Scientist: A phenylalanine on a strand marks this site on gamma-aminobutyric acid receptor-associated protein, our target. Its sequence is: MKFVYKEEHPFEKRRSEGEKIRKKYPDRVPVIVEKAPKARIGDLDKKKYLVPSDLTVGQFYFLIRKRIHLRAEDALFFFVNNVIPPTSATMGQLYQEHHEEDFFLYIAYSDESVYGL

The binder is a nanobody, numbered sequentially along its chain, and starts as: QVQLQESGGGLVQAGGSLRLSCAASGRTSSIKAMAWFRQTPGKEREFVAAIKLSSGSTLYADSVKGRLTISRGNAKNTVSLQMNVLKPDDTAVYYCAAIGATPGIGQRYWGQGTQVTVSS

Here is the predicted structure of the unmutated complex.
């Protein structure tokens, strides 16, 4: 999956920042959230989020839905490595399994059920 | 709530072909797309292909383009993966996935997996 954040920030700077965040805030995880390609859905005003490790994916859905002003009937899909995470997982579990070498977790969001379509 | 059953795995020589199938059952009305993933021991589960059930639009991983083809099956909520020109690197457990949203939250369901082994 492609993220604009990685194009705009060199790996060594991302890694240094992610490592510092994890050391300073061990009960939180740094997450990059971007709109998937071709998605017809609202934009977020920022890409980088520091979220509690015990926040569920379902709770994170709710936060993102509010920030992009989705109606209850509007579909929202999260993608982590082209996989939709289970809503019962915590953000800490998702981070442990899927964080990248720069210590960030990368999540794409879309109105479509398949990434990039 | 959704059950997925893969079939068609087995042992095949390099250069050969296999066709995997997956059928969804249970509460299938919310399913929007189906997909195939694969996993080798010690590696993360890797995306292979996906298809939107309503439109038939497809997406493929770069590593499988031109060799593997996902299609909708004849039966409702069924997909297949035609695997041609198989390589030893294609050896993996292949998982079917169903993707849906009820109401508005994307959810994914996994099958049990089917082993594909490609011998040299």
């Amino acid at each position: 999956m492609k993220f604009v954040y990685k194009e705009e920030h060199p790996f060594e700077k991302r890694r240094s920042e992610g490592e510092k965040i994890r050391k300073k805030y061990p009960d939180r995880v740094p997450v990059i959230v971007e709109k998937a390609p071709k998605a017809r859905i609202g934009d977020l005003d920022k890409k980088k989020y520091l979220v509690p490790s015990d926040l569920t994916v379902g709770q994170f859905y709710f936060l993102i839905r509010k920030r992009i002003h989705l109606r209850a009937e509007d579909a929202l899909f999260f993608f982590v490595n082209n996989v939709i995470p289970p809503t019962s997982a915590t953000m800490g579990q998702l981070y442990q399994e899927h964080h990248e070498e720069d210590f960030f977790l990368y999540i794409a969001y879309s109105d479509e059920s398949v990434y990039g379509l | 709530q959704v059950q997925l059953q893969e079939s068609g795995g087995g042992l095949v020589q390099a250069g050969g072909s296999l066709r995997l199938s997956c059928a969804a059952s249970g509460r299938t009305s919310s399913i929007k797309a189906m997909a195939w993933f694969r996993q080798t021991p010690g590696k993360e589960r890797e995306f292979v292909a996906a298809i939107k059930l309503s439109s038939g639009s497809t997406l493929y991983a770069d590593s499988v383009k031109g060799r593997l083809t996902i299609s909708r099956g004849n039966a409702k909520n069924t997909v297949s993966l035609q695997m041609n020109v198989l390589k030893p690197d294609d050896t993996a457990v292949y998982y079917c996935a169903a993707i849906g949203a009820t109401p508005g939250i994307g959810q994914r369901y996994w099958g049990q997996g089917t082993q594909v082994t490609v011998s040299s």

Colleague: Every structure and binding effect we discuss is computed rather than measured. Each design alters the parent sequence, meaning the best binder so far.

Scientist: Do L59A in CDR2 and G106Y in CDR3 give the target a stronger partner?

Colleague: No, a weaker one is predicted. Neither this design nor the start has a reliable pose, so contacts cannot explain it.

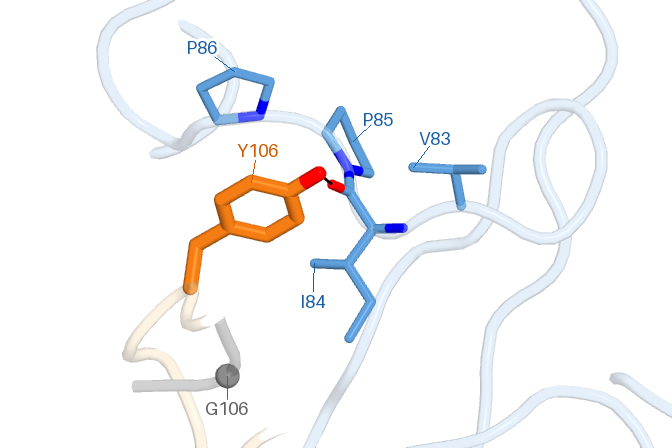
G106Y near target Val83, Ile84 and Pro86, with the old binder overlaid on the new pose, the old side chain gray, the new orange and the target's residues blue. Here and below, any dashes link polar atoms that lie close in one sampled model; the discussion ignores those that don't recur across predictions.

Scientist: Does the G104N design, altered in CDR3, bind less or more avidly?

Colleague: Less avidly, by prediction. Its placement is also uncertain, leaving the cause open.

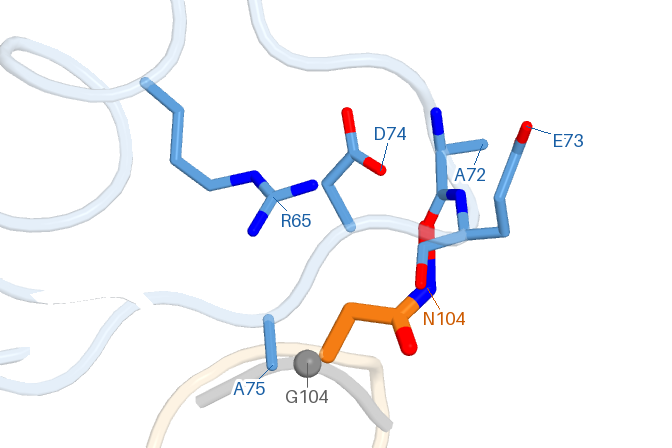
G104N near target Arg65, Ala72 and Asp74.

Scientist: Could L59N give the binder a tighter hold?

Colleague: Yes, a tighter predicted hold, and it is carried forward. Where Leu59 gives no dependable pose, Asn59 hydrogen-bonds to the backbone of target Tyr115. Its amide may anchor CDR2 to that loop in a way leucine cannot.

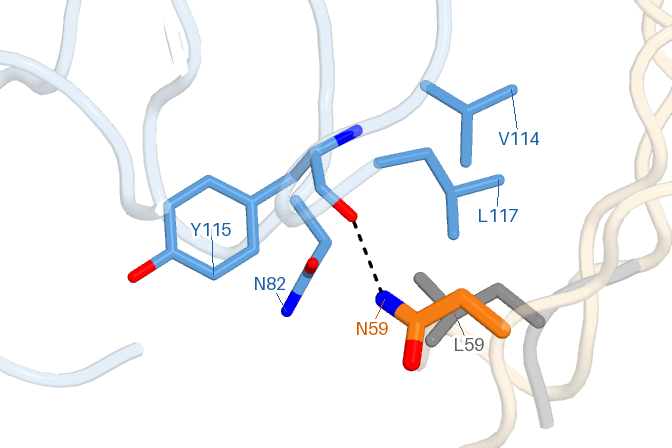
L59N near target Val114, Tyr115 and Leu117.

Scientist: Does I105W in CDR3 make a stronger partner?

Colleague: No, a far weaker one is predicted. Binder Ile105 rests against Tyr61 on a target helix, whereas tryptophan leaves the pose unresolved. The double ring may be too bulky there.

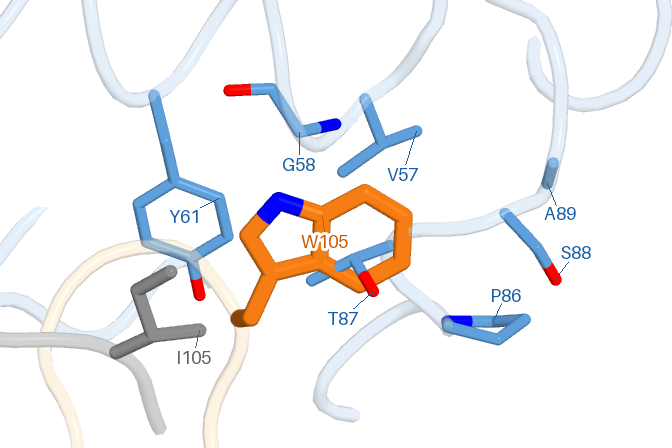
I105W overlaid on the earlier pose, near target Tyr61, Pro86 and Thr87.

Scientist: With S57I in CDR2 and I99L in CDR3, is binding less or more avid?

Colleague: Far less avid, as modelled. In the parent sequence, Ser57 meets target Leu117, and Ile99 nestles against target Phe77, Ile84 and Ser113. The design has no trustworthy pose, and neither substitution can be blamed alone.

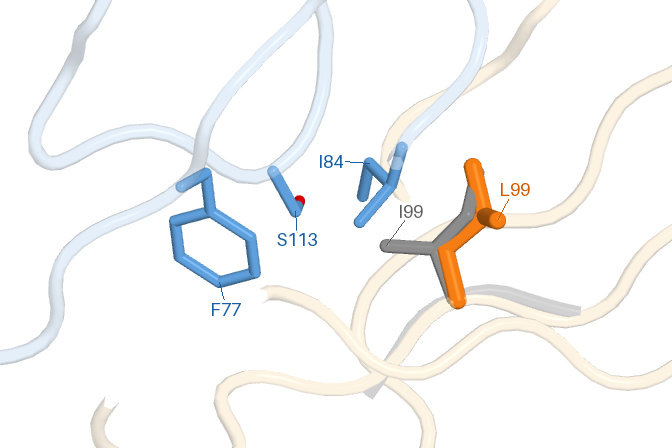
I99L overlaid on the earlier pose, near target Phe77, Ile84 and Ser113.

Scientist: Could G104S tighten the hold?

Colleague: No, the predicted hold is far looser. Binder Gly104 makes backbone hydrogen bonds to target Arg65 and the backbone of target Leu76; with serine, the pose becomes uncertain. Since asparagine also loses, this loop may need glycine's small size or flexibility.

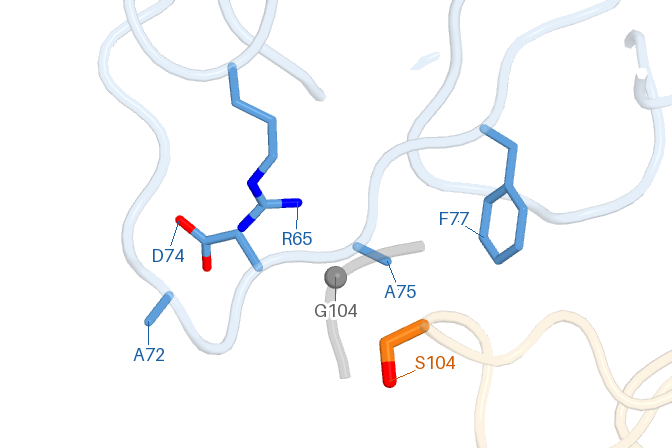
G104S near target Arg65, Ala75 and Phe77.

Scientist: Do T58Y in CDR2 and G100F in CDR3 give the target a stronger partner?

Colleague: Yes, a far stronger one is predicted, and both are kept. Before and after, position 58 only grazes target Leu117, and position 100 target Phe77. Elsewhere, binder Lys32 gains packing against target Phe77, while binder Lys52 and Ser57 lose theirs against target Val114 and Leu117, respectively. The loops may settle differently, but these contacts neither explain the size of the gain nor single out one substitution.

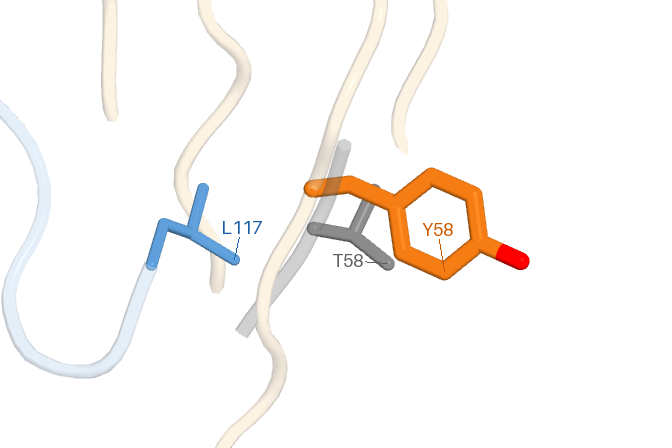
T58Y near target Leu117.

Scientist: Does the N59L design bind less or more avidly than this parent sequence?

Colleague: Far less avidly, the prediction says. Leucine lies against target Val114 but gives up the hydrogen bond to target Tyr115, while binder Arg108 gains contact with target Val83. That bond appears to be worth more than the added packing.

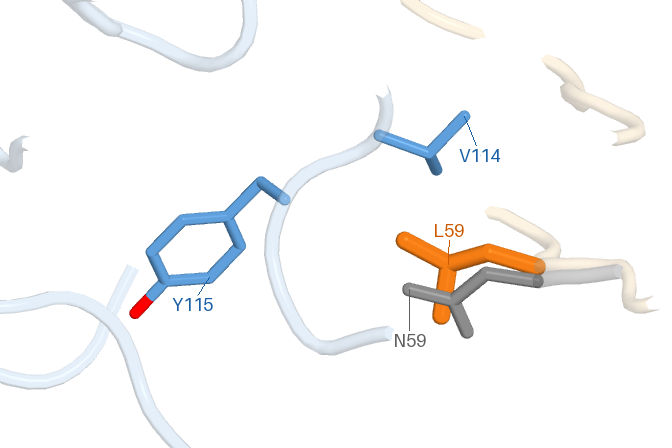
N59L near target Val114 and Tyr115.

Scientist: Could R108Q in CDR3 give a tighter hold?

Colleague: Yes, a tighter hold is computed, and it joins the parent sequence. Both side chains pack against target Ile84 and hydrogen-bond to its backbone. A shorter, neutral residue may suit this hydrophobic spot, though the unchanged contacts do not establish that.

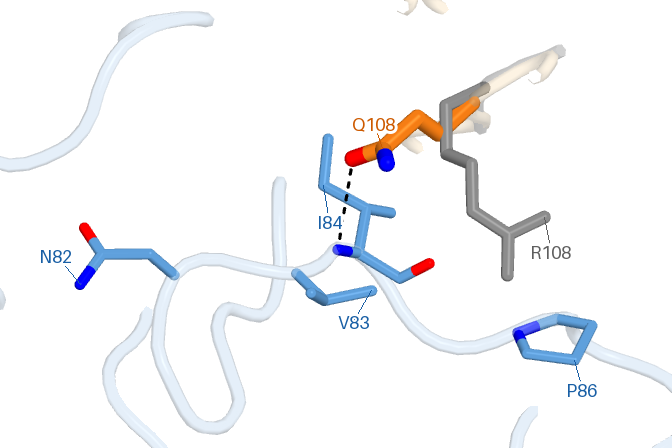
R108Q near target Val83, Ile84 and Pro86.

Scientist: Do A50V in CDR2 and F100G make a stronger partner?

Colleague: No, a far weaker one is expected. Position 50 still meets target Val114, position 100 still skims target Phe77, and binder Gln108 adds contact with target Val83. Valine may crowd the interface, or glycine may loosen CDR3; this design cannot separate the two.

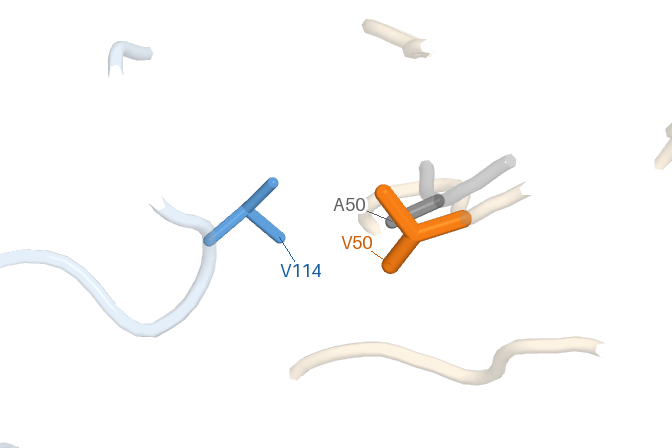
A50V near target Val114.

Scientist: Does the I99F design bind less or more avidly?

Colleague: Far less avidly in this prediction. Phenylalanine retains isoleucine's contacts with target Ile84 and Ser113 but loses target Phe77, while binder Asn59 gains target Leu117. The lost packing may contribute, without necessarily explaining the drop.

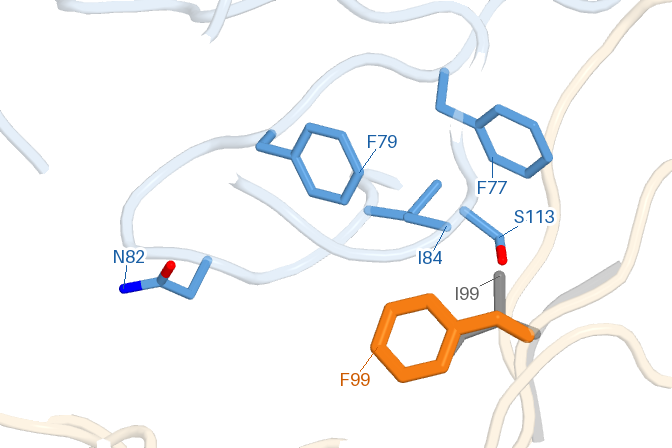
I99F near target Phe77, Ile84 and Ser113.

Scientist: Could N59W tighten the hold?

Colleague: No, the modelled hold is looser. Tryptophan leans on target Gly116 instead of bonding to the backbone of target Tyr115. As with leucine, packing seems a poor replacement for a well-placed amide.

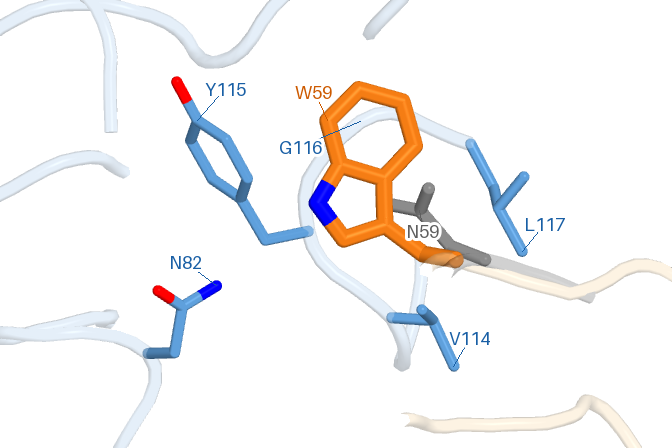
N59W near target Tyr115, Gly116 and Leu117.

Scientist: Does P103R in CDR3 give the target a stronger partner?

Colleague: Yes, a stronger one is predicted, and it is kept. Proline and arginine both merely brush target Ala72, so contacts offer no explanation. Removing proline's ring might let the neighboring backbone settle better.

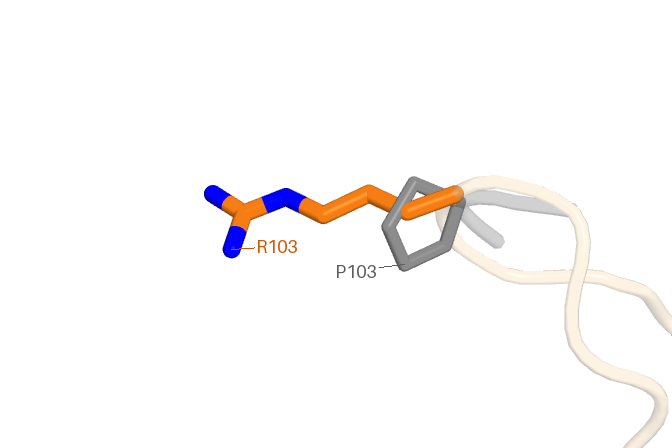
P103R, with no target residue close enough to be drawn.

Scientist: Is binding less or more avid with I99V?

Colleague: About equally avid, as computed, so Ile99 stays. Valine preserves the contacts with target Phe77, Ile84 and Ser113, suggesting that a smaller beta-branched side chain can cover this patch.

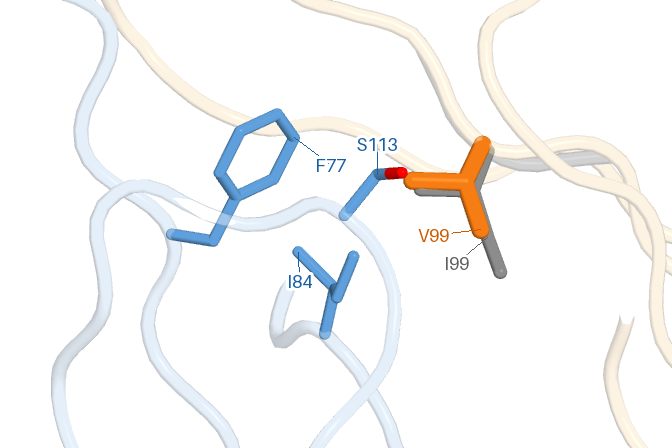
I99V near target Phe77, Ile84 and Ser113.

Scientist: Could G106I give a tighter hold?

Colleague: No, a looser one is predicted. Glycine's backbone bond with target Leu76 gives way to hydrogen bonds with target Thr87 and packing against target Tyr61, Phe77 and Thr87. Binder Gly104 and Gln107 gain contacts too, but binder Lys32 leaves target Phe77 and Ser113, and binder Glu44 loses its bond to target His98. The added side chain seems to shift the binder into a less favorable arrangement.

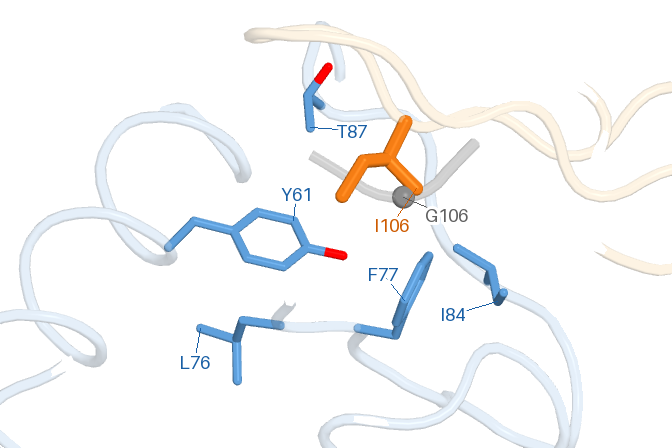
G106I near target Tyr61, Leu76, Phe77 and Thr87, with the old binder overlaid on the new pose.

Scientist: Does A50M make a stronger partner?

Colleague: No, a far weaker one, by prediction. Methionine meets target Val114 as alanine does, and binder Glu44 and Phe47 gain packing. However, binder Lys32 loses target Phe77 and Ser113, and binder Phe37 loses target Asn82. The longer side chain may lever the binder out of position.

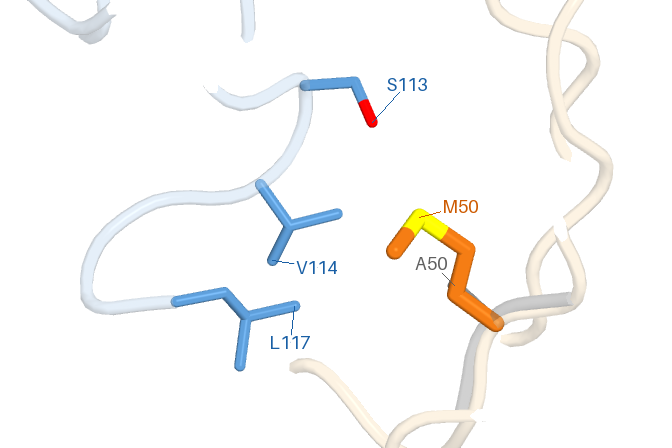
A50M near target Ser113, Val114 and Leu117, with the old binder overlaid on the new pose.

Scientist: Does the Q107L design, altered in CDR3, bind less or more avidly?

Colleague: About equally avidly, as modelled, so Gln107 stays. Glutamine grazes target Ile84, and leucine grazes that and target Thr87. The position is probably too peripheral for added hydrophobicity to matter.

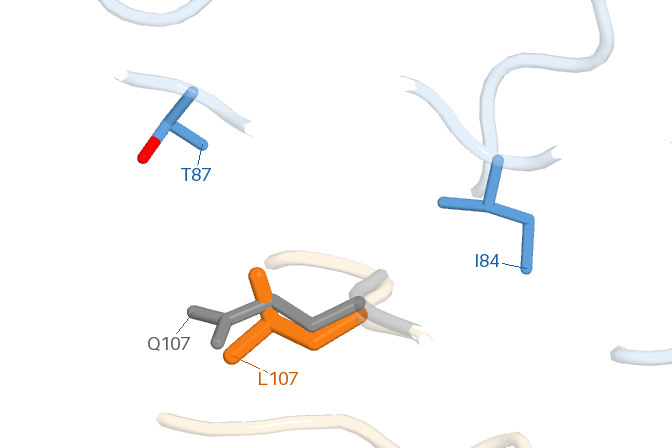
Q107L near target Ile84 and Thr87.

Scientist: Could I99F tighten the hold now that the parent sequence carries Arg103?

Colleague: No, the predicted hold stays similar, and Ile99 remains. Phenylalanine again keeps target Ile84 and Ser113 and loses target Phe77, so that loss alone cannot explain the earlier large drop. The difference may reflect P103R or variability in the predictions.

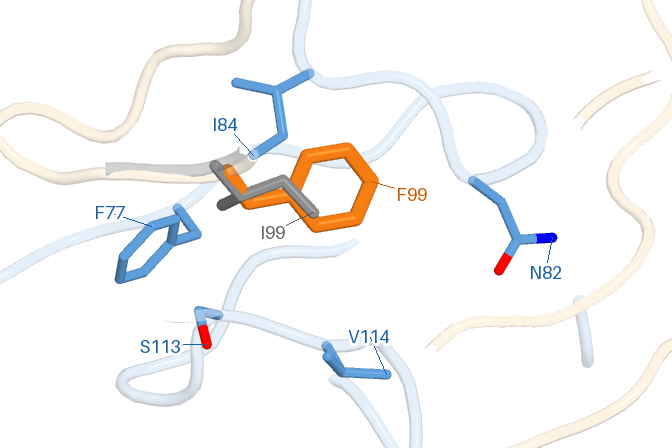
I99F near target Phe77, Ile84, Ser113 and Val114.

Scientist: Which design is best overall?

Colleague: The one carrying T58Y, L59N, G100F, P103R and R108Q. It is predicted to bind far better than the start, with a confidently modelled interface. Its sequence is: QVQLQESGGGLVQAGGSLRLSCAASGRTSSIKAMAWFRQTPGKEREFVAAIKLSSGSYNYADSVKGRLTISRGNAKNTVSLQMNVLKPDDTAVYYCAAIFATRGIGQQYWGQGTQVTVSS

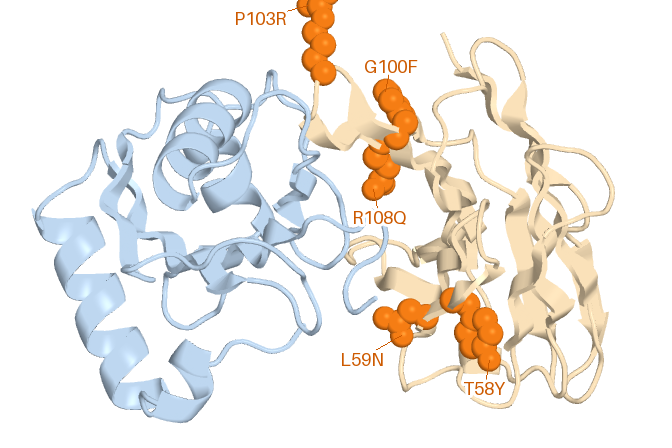
The final complex, with the target pale blue, the binder pale orange and side chains that differ from the start as orange spheres.

Scientist: What does this target want from a binder?

Colleague: The predictions favor hydrogen bonds to its backbone: binder Asn59 to target Tyr115, binder Gln108 to target Ile84, and binder Gly104 and Gly106 to target Leu76. They favor modest hydrophobic side chains alongside, with binder Ala50 against target Val114, binder Ile105 against target Tyr61, and isoleucine or valine at 99 against target Phe77 and Ile84. Phenylalanine at 99 is inconsistent. Binder Tyr58 and Phe100 are favored as a pair, and Arg103 on its own, despite little direct contact.

Around these, binder Lys32 and Ala101 lie against target Phe77, and binder Lys52 forms a salt bridge with target Glu112. The binder's framework residues Phe37, Glu44, Phe47 and Trp110 meet the target loop from Asn81 to Val83.

The predictions disfavor replacing the glycines at 104 and 106, adding bulk at 50 or 105, and trading the amide at 59 for hydrophobic packing.